A glutamate projected from a β-strand of the endoribonuclease YbeY, a charged group with leucine and phenylalanine side chains for neighbours. It lay in the site where a nanobody was modelled on this target, a protein from an unclassified Parcubacteria group bacterium. The structures, and each rise or fall in binding, came from computation and were never checked by experiment.

Target sequence: MTAFRNLTKQKPPVLAWQKLKNYVLGGKYELSLVLAGDRLLKNLNKRYRKKNKSADILSFSLSKNQGEIFINLKRCRRDLAFFYIHGLLHLKGLSHGVKMKNKEEAIMKKFGIKNYGK

Starting nanobody: QVQLQESGGGLVQAGGSLRLSCAASGRTSDVDLLGWFRQAPGTEREFVAAIRVIVSNTYYADSVKGRFTISIDKAKNTVYLQMNSLKPEDTAVYYCAARLGPTGLPRADYWGQGTQVTVSS

Backbone model:
Amino acid sequence: MTAFRNLTKQKPPVLAWQKLKNYVLGGKYELSLVLAGDRLLKNLNKRYRKKNKSADILSFSLSKNQGEIFINLKRCRRDLAFFYIHGLLHLKGLSHGVKMKNKEEAIMKKFGIKNYGK
Amino acid sequence: QVQLQESGGGLVQAGGSLRLSCAASGRTSDVDLLGWFRQAPGTEREFVAAIRVIVSNTYYADSVKGRFTISIDKAKNTVYLQMNSLKPEDTAVYYCAARLGPTGLPRADYWGQGTQVTVSS
């Protein structure tokens, strides 16, 4: 189950949110996904990472089967699918590195998702 | 420092409803999660429901999903637990809880005194 909230005035791109969550975390995992802007992500980043700047993405594992992802839609619109997959893999327990990068690429290829860097 | 005051407990018949309230006071701007735990005699305190204060995301234990609803009135610093379709196994002392970190539903930093909910068959 994915609880989706868009706190911005921007319309997010169409993306297979639930299918991606189910693929990475399983159908029983309860995800709260929040799309927000600089103000909220800066607040959270300062409070929990002690960094006085806006974050692109923050994720918090609440329990074995419950977690949250906050994405800065304003900063991440072009690469939203990548950031979402990145957040899902972090909640699954992966750390930065070659293994995570390979899984990100494989998932993007499997779901036909292109990286639209401009 | 955060103080939590519960109210709304009582005796209700199975299938009935109750609404619990928890008023938070003190340094409430430091609170990240507000929620409810419960404890029946001879058992450990168990998670019931929580709300992420800043965005109002809600979380429930499997045993109460579809029956209980957590909500918050940020202006009053008050969190509510609407309990519908109550069962005898819901009988417990219900504790309001506050968490000052981004994670950790298993653990709270502040507790209320508790309010008794008794569901008769």

Numbering ran sequentially along each chain, not by an antibody scheme. In the starting model, the nanobody's CDR2 loop surrounded that glutamate, target E68. CDR1 met R47 and Y48 on a target helix, and CDR3 lay along target strand residues F60 to L62. All mutations were made in the binder, and each trial was compared with the parent sequence, the best design up to that point.

## Trial 1: D32G/R52F/L105R

Binder D32 formed a salt bridge with target R47 and a hydrogen bond with Y48, binder R52 paired with target E68, and binder L105 rested on target L62. Computed binding went down with D32G/R52F/L105R, and no reliable pose emerged. Removing two salt bridges while putting a charge beside a leucine offered several possible causes.

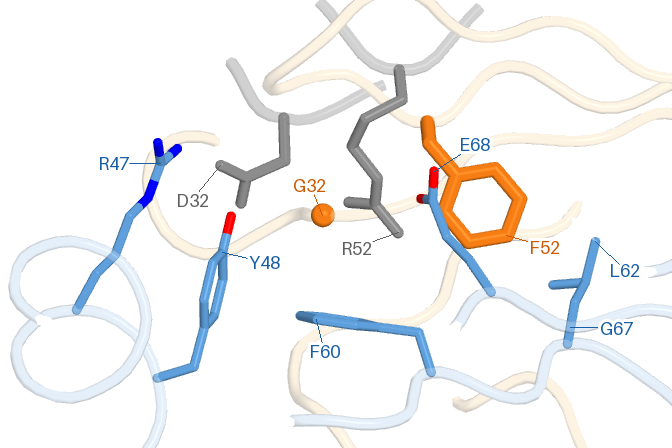
R52F and D32G near target R47, Y48 and E68, with old side chains gray, new ones orange and target residues blue. The close-ups each come from a single predicted structure, whose polar contacts are dashed; only those that persist from model to model count as bonds in the text.

## Trial 2: D30E

D30E lengthened a CDR1 residue that hydrogen-bonded to target R47 through its backbone. The mutation was predicted to be neutral and was not kept. The glutamate made the same bond, as expected for a contact that needed no particular side chain.

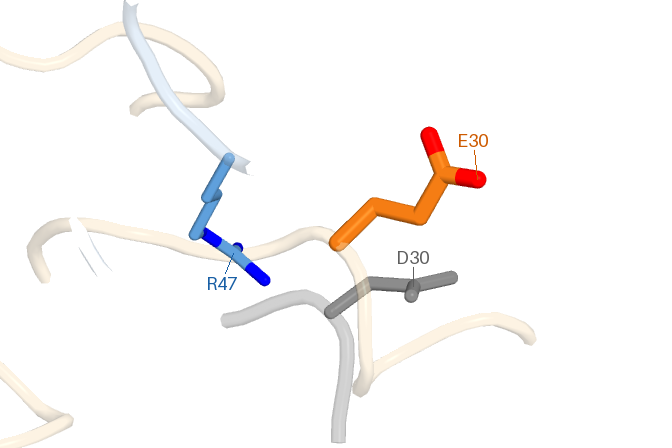
D30E beside target R47.

## Trial 3: N57W/P102W/L105W

Tryptophan replaced binder N57, which hydrogen-bonded to target R5 and E68; binder P102, which lay against target Y48 and F60; and binder L105, next to target L62. The combination was predicted to destabilize the complex. It could not be placed with confidence, perhaps because three large rings crowded the interface.

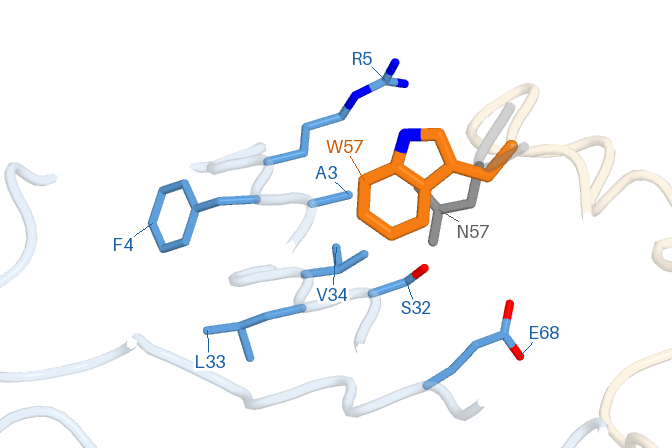
N57W among target R5, S32, V34 and E68.

## Trial 4: D30E/I54R/T103S

D30E returned with changes to binder I54, which touched target L40, and binder T103, which touched target F60 and S61. This set was predicted to be harmful and gave no dependable model. Since D30E alone had been neutral, suspicion fell on the other two mutations, both of which gave up nonpolar surface.

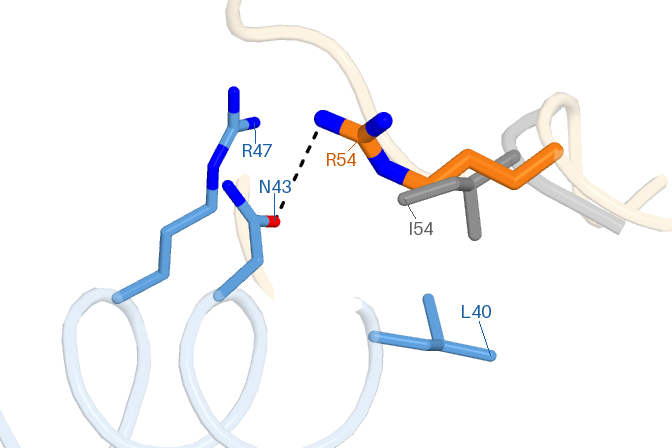
I54R near target L40, N43 and R47.

## Trial 5: L100N/G101K/G104F

In CDR3, L100 had no lasting contact, G101 grazed target Y48, and G104 grazed target L62. Computed binding went up with L100N/G101K/G104F, which became the parent sequence.

The new residues hardly engaged the target. Elsewhere, binder R52 gained a hydrogen bond to target Y48 and binder I54 reached target N43, while binder D32 traded its salt bridge with target R47 for simple packing. Replacing two glycines may have restrained the loop, but no single mutation could be credited.

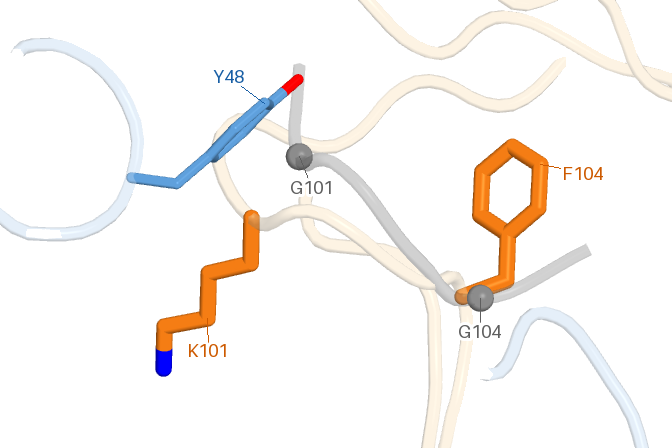
G104F and G101K, with target Y48.

## Trial 6: N100R/K101G/P106G

Binder N100 and K101 only brushed target Y48, and binder P106 made no persistent contact. N100R/K101G/P106G was predicted to be harmless, without improving on the parent sequence. Binder D30 and D32 both formed salt bridges to target R47, while other contacts with that helix lapsed. Extra ion pairs there evidently did not guarantee a gain.

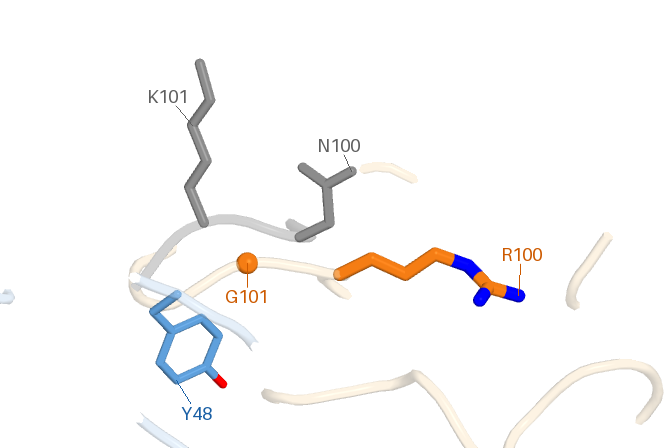
K101G and N100R, with target Y48.

## Trial 7: S29Y/D32N/R52I

Binder S29 bonded to target R47 through its backbone, and binder D32 met target R47 and Y48. Binder R52 bridged target Y48 and E68. Computed binding fell sharply with S29Y/D32N/R52I, leaving no trustworthy pose. Isoleucine could supply neither the charge nor the hydrogen bonds of arginine, a plausible cause, though the CDR1 mutations may have contributed.

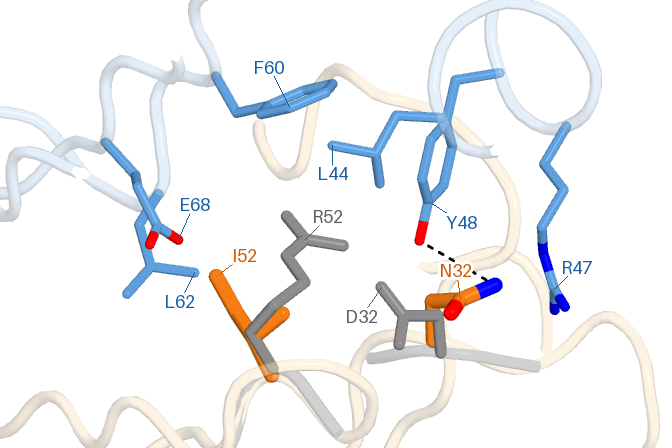
R52I and D32N near target R47, Y48 and E68.

## Trial 8: R52L/I54L/Y59F

This trial altered three CDR2 residues: R52, the partner of target E68; I54, against target L40 and N43; and Y59, hydrogen-bonded to target S32 and E68. The result was predicted to be strongly deleterious, and the pose was uncertain. With both the guanidinium and the tyrosine hydroxyl gone, the target carboxylate probably faced burial without adequate polar partners.

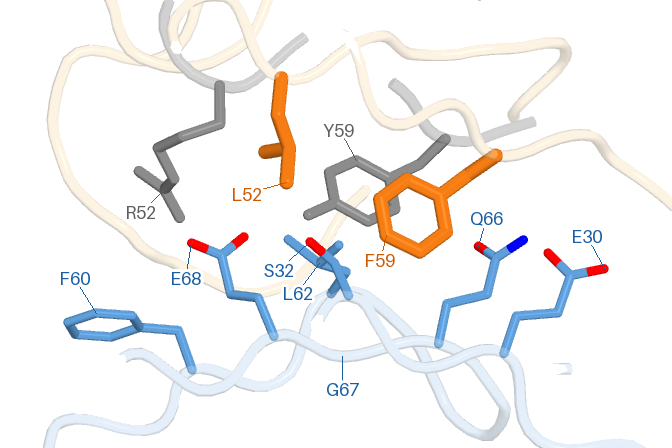
Y59F and R52L around target S32, L62 and E68.

## Trial 9: R99F

R99F changed a CDR3 residue that had no steady contact with the target. Computed binding rose greatly, and the mutation entered the parent sequence.

The phenylalanine made no steady contact either, but the loop beyond it settled differently. Binder F104 now packed against target L62 and S63, and binder T103 against target S61, although T103 lost two hydrogen bonds to the target backbone. The effect was presumably indirect, with the ring supporting a loop shape suited to the strand.

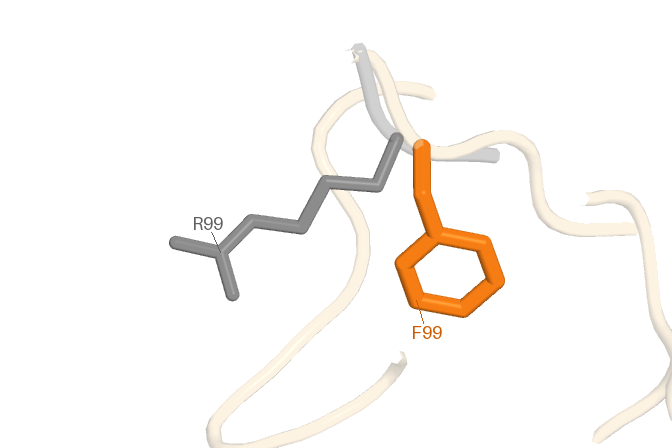
R99F, with no target residue close enough to be drawn.

## Trial 10: Y59Q/P102E/L105I

Binder Y59 bonded to target S32 and E68, binder P102 sat on target Y48 and F60, and binder L105 now touched target S63. Y59Q/P102E/L105I was predicted to destabilize the complex severely.

The nanobody shifted. Binder Q59 bonded to the backbone of target G67, and binder E102 found a salt bridge with target R49, but packing on target L40, F70 and S61 was lost. The new polar contacts apparently could not replace the original fit.

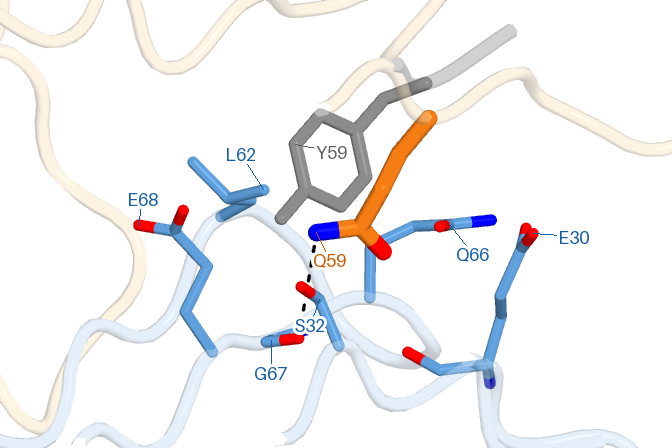
Y59Q near target S32, G67 and E68.

## Trial 11: P102S/T103R/F104L

Binder P102, T103 and F104 together covered target Y48 and the strand from F60 to S63. Computed binding dropped steeply with P102S/T103R/F104L. The serine kept proline's partners, but the arginine scarcely reached target S61, and the leucine held only target L62. Thinner packing along the strand, and perhaps a looser loop, could account for the drop.

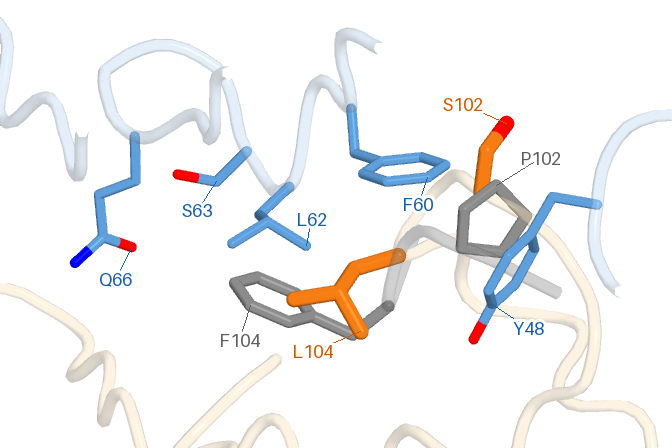
P102S and F104L near target Y48, F60, L62 and S63.

## Trial 12: V31L

Binder V31, in CDR1, made only glancing contact with target R47. V31L left computed binding essentially unchanged and was set aside. The leucine was equally peripheral. The backbone bond to target R47 passed from binder S29 to D30, and binder D32 regained a hydrogen bond to target Y48, with no evident net benefit.

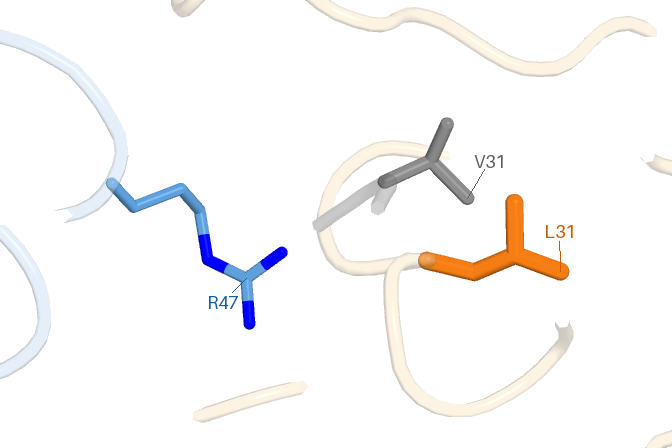
V31L beside target R47.

## Trial 13: V55W/S56L/K101Q

Binder V55 and S56 both bonded to target R5 through their backbones, V55 also packed on target F70, and binder K101 skimmed target Y48. V55W/S56L/K101Q was predicted to be very harmful. No convincing complex was obtained, possibly because the enlarged CDR2 tip could no longer approach target R5.

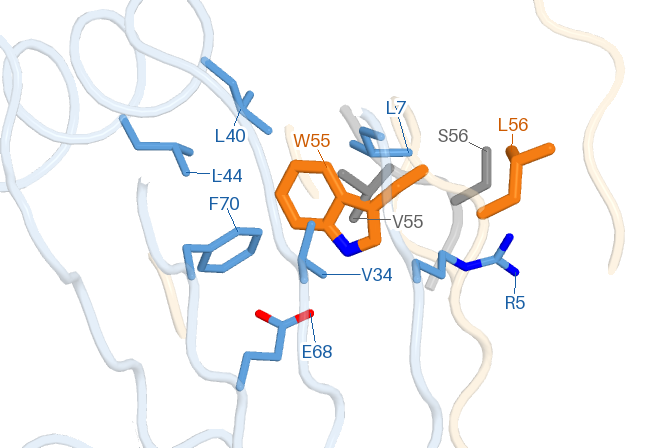
V55W and S56L near target R5, L40 and F70.

## Trial 14: S29T/D32A/N57V

Binder S29 and D32 contacted target R47, and binder N57 hydrogen-bonded to target R5. A large fall in computed binding followed S29T/D32A/N57V, and the pose could not be trusted. Alanine and valine offered no side-chain hydrogen bonds in these polar surroundings, which may have mattered, although neither was tested alone.

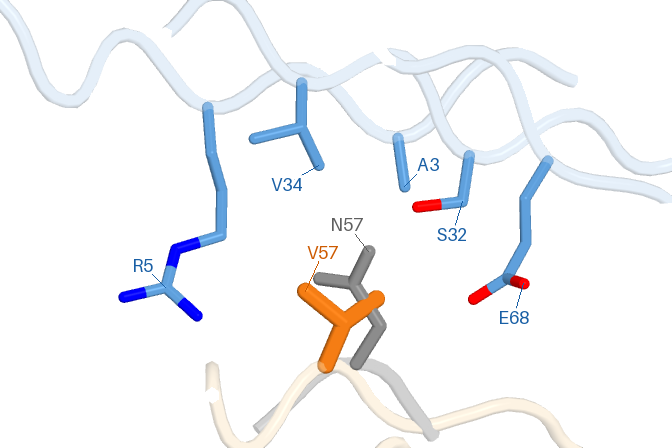
N57V near target R5, S32 and E68.

## Trial 15: D32P/T103I/L105F

Binder D32 leaned on target R47, binder T103 on target S61 and L62, and binder L105 on target S63. D32P/T103I/L105F was predicted to be highly deleterious.

The phenylalanine packed on target L62 and S63 and added a backbone hydrogen bond. However, the proline and isoleucine made only faint contacts, and binder V55 and F104 lost their hold on target F70 and L62, respectively. One well-placed residue seemed unable to offset losses across all three loops.

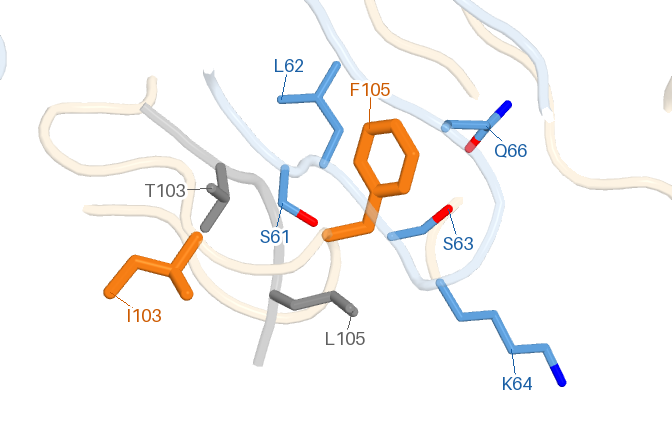
L105F and T103I along target S61, L62 and S63.

## Trial 16: V31I/I54N/F104W

Binder V31 was at the fringe of target R47, binder I54 packed on target L40 and N43, and binder F104 on target L62 and S63. Computed binding went far down with V31I/I54N/F104W. The asparagine retained only a slight touch on target N43. The tryptophan met target L62 and Q66, while its neighbours lost packing on target S61 and S63. Uncovering target L40 and disturbing CDR3 were both plausible costs.

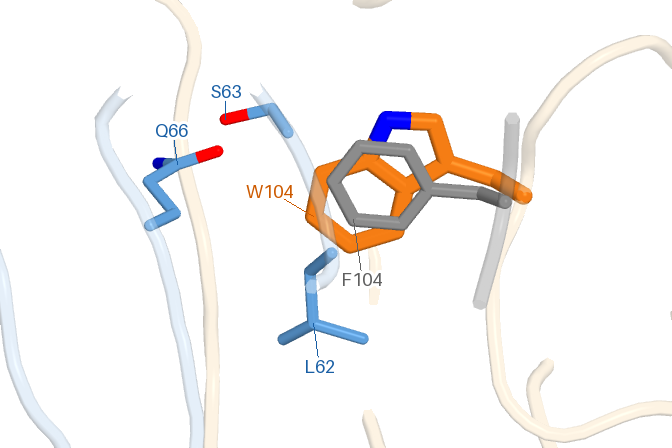
F104W near target L62, S63 and Q66.

## Trial 17: V31L/L105N/P106G

V31L, at the edge of target R47, was combined with changes to binder L105, which touched target S63, and binder P106, which had no stable partner. The set was predicted to be beneficial and became the parent sequence.

The asparagine merely grazed target L62, and the glycine made no lasting contact. CDR1 rearranged as it had with V31L alone, and binder R52 gained packing on target F60. Because V31L had been neutral, the CDR3 pair probably mattered, perhaps by letting the loop relax, though the contacts gave no clear explanation.

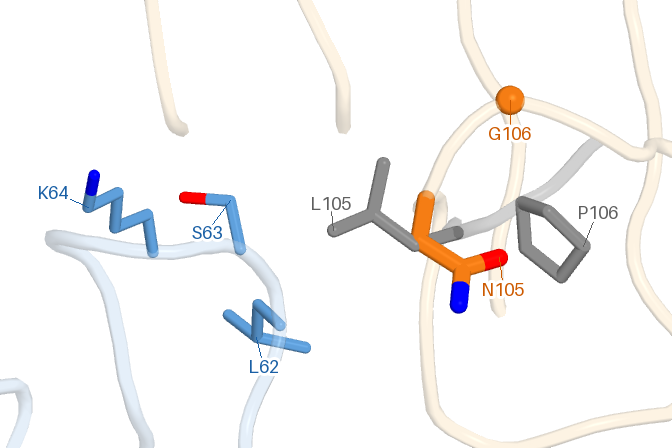
L105N and P106G near target L62, S63 and K64.

## Trial 18: S56G

Binder S56 by now only brushed target R5. S56G was predicted to be neutral and was not adopted. The glycine brushed the same arginine, and binder N105 picked up contact with target S63. The serine side chain appeared to contribute little.

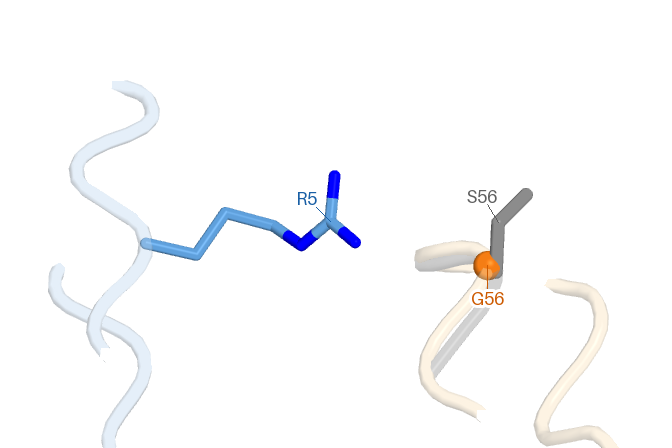
S56G beside target R5.

## The resulting complex

The best design came from trial 17 and carried V31L/R99F/L100N/G101K/G104F/L105N/P106G. Its computed binding was far above that of the starting nanobody, and its interface was modelled with confidence.

Final nanobody: QVQLQESGGGLVQAGGSLRLSCAASGRTSDLDLLGWFRQAPGTEREFVAAIRVIVSNTYYADSVKGRFTISIDKAKNTVYLQMNSLKPEDTAVYYCAAFNKPTFNGRADYWGQGTQVTVSS

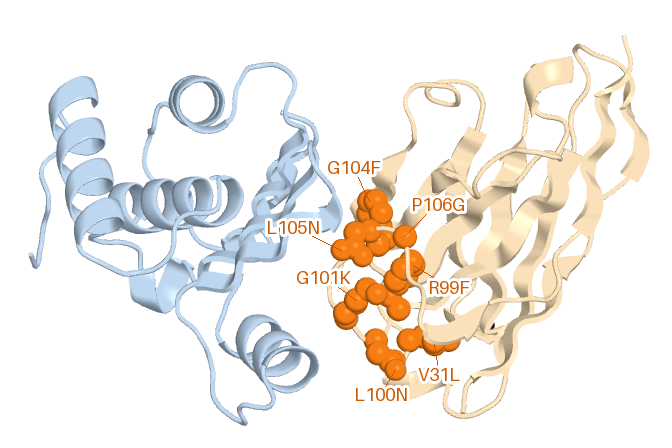
The whole final complex, with the target pale blue, the binder pale orange and side chains that differ from the start as orange spheres.

The predictions favored polar partners for target E68: a salt bridge from binder R52 and hydrogen bonds from binder N57 and Y59. Around them they favored compact nonpolar side chains, with binder I54 and V55 on target L40, V55 also on target F70, and binder P102 on target Y48 and F60. Binder T103 and F104 covered target S61 and L62. Binder D32 met target R47 and Y48 without needing a salt bridge, and framework K65 paired with target E30.

Computed gains came from sets centred on CDR3 positions with little direct contact, and most clearly from phenylalanine at binder position 99. Conservative changes at binder positions 30, 31 and 56 made little difference.

The predictions argued against nonpolar replacements for binder R52 or N57, polar ones for I54, added bulk at the CDR2 tip, and changes to D32, Y59, P102 or T103. Each appeared only in combination with other mutations, so these cautions applied more firmly to the groups than to any one residue.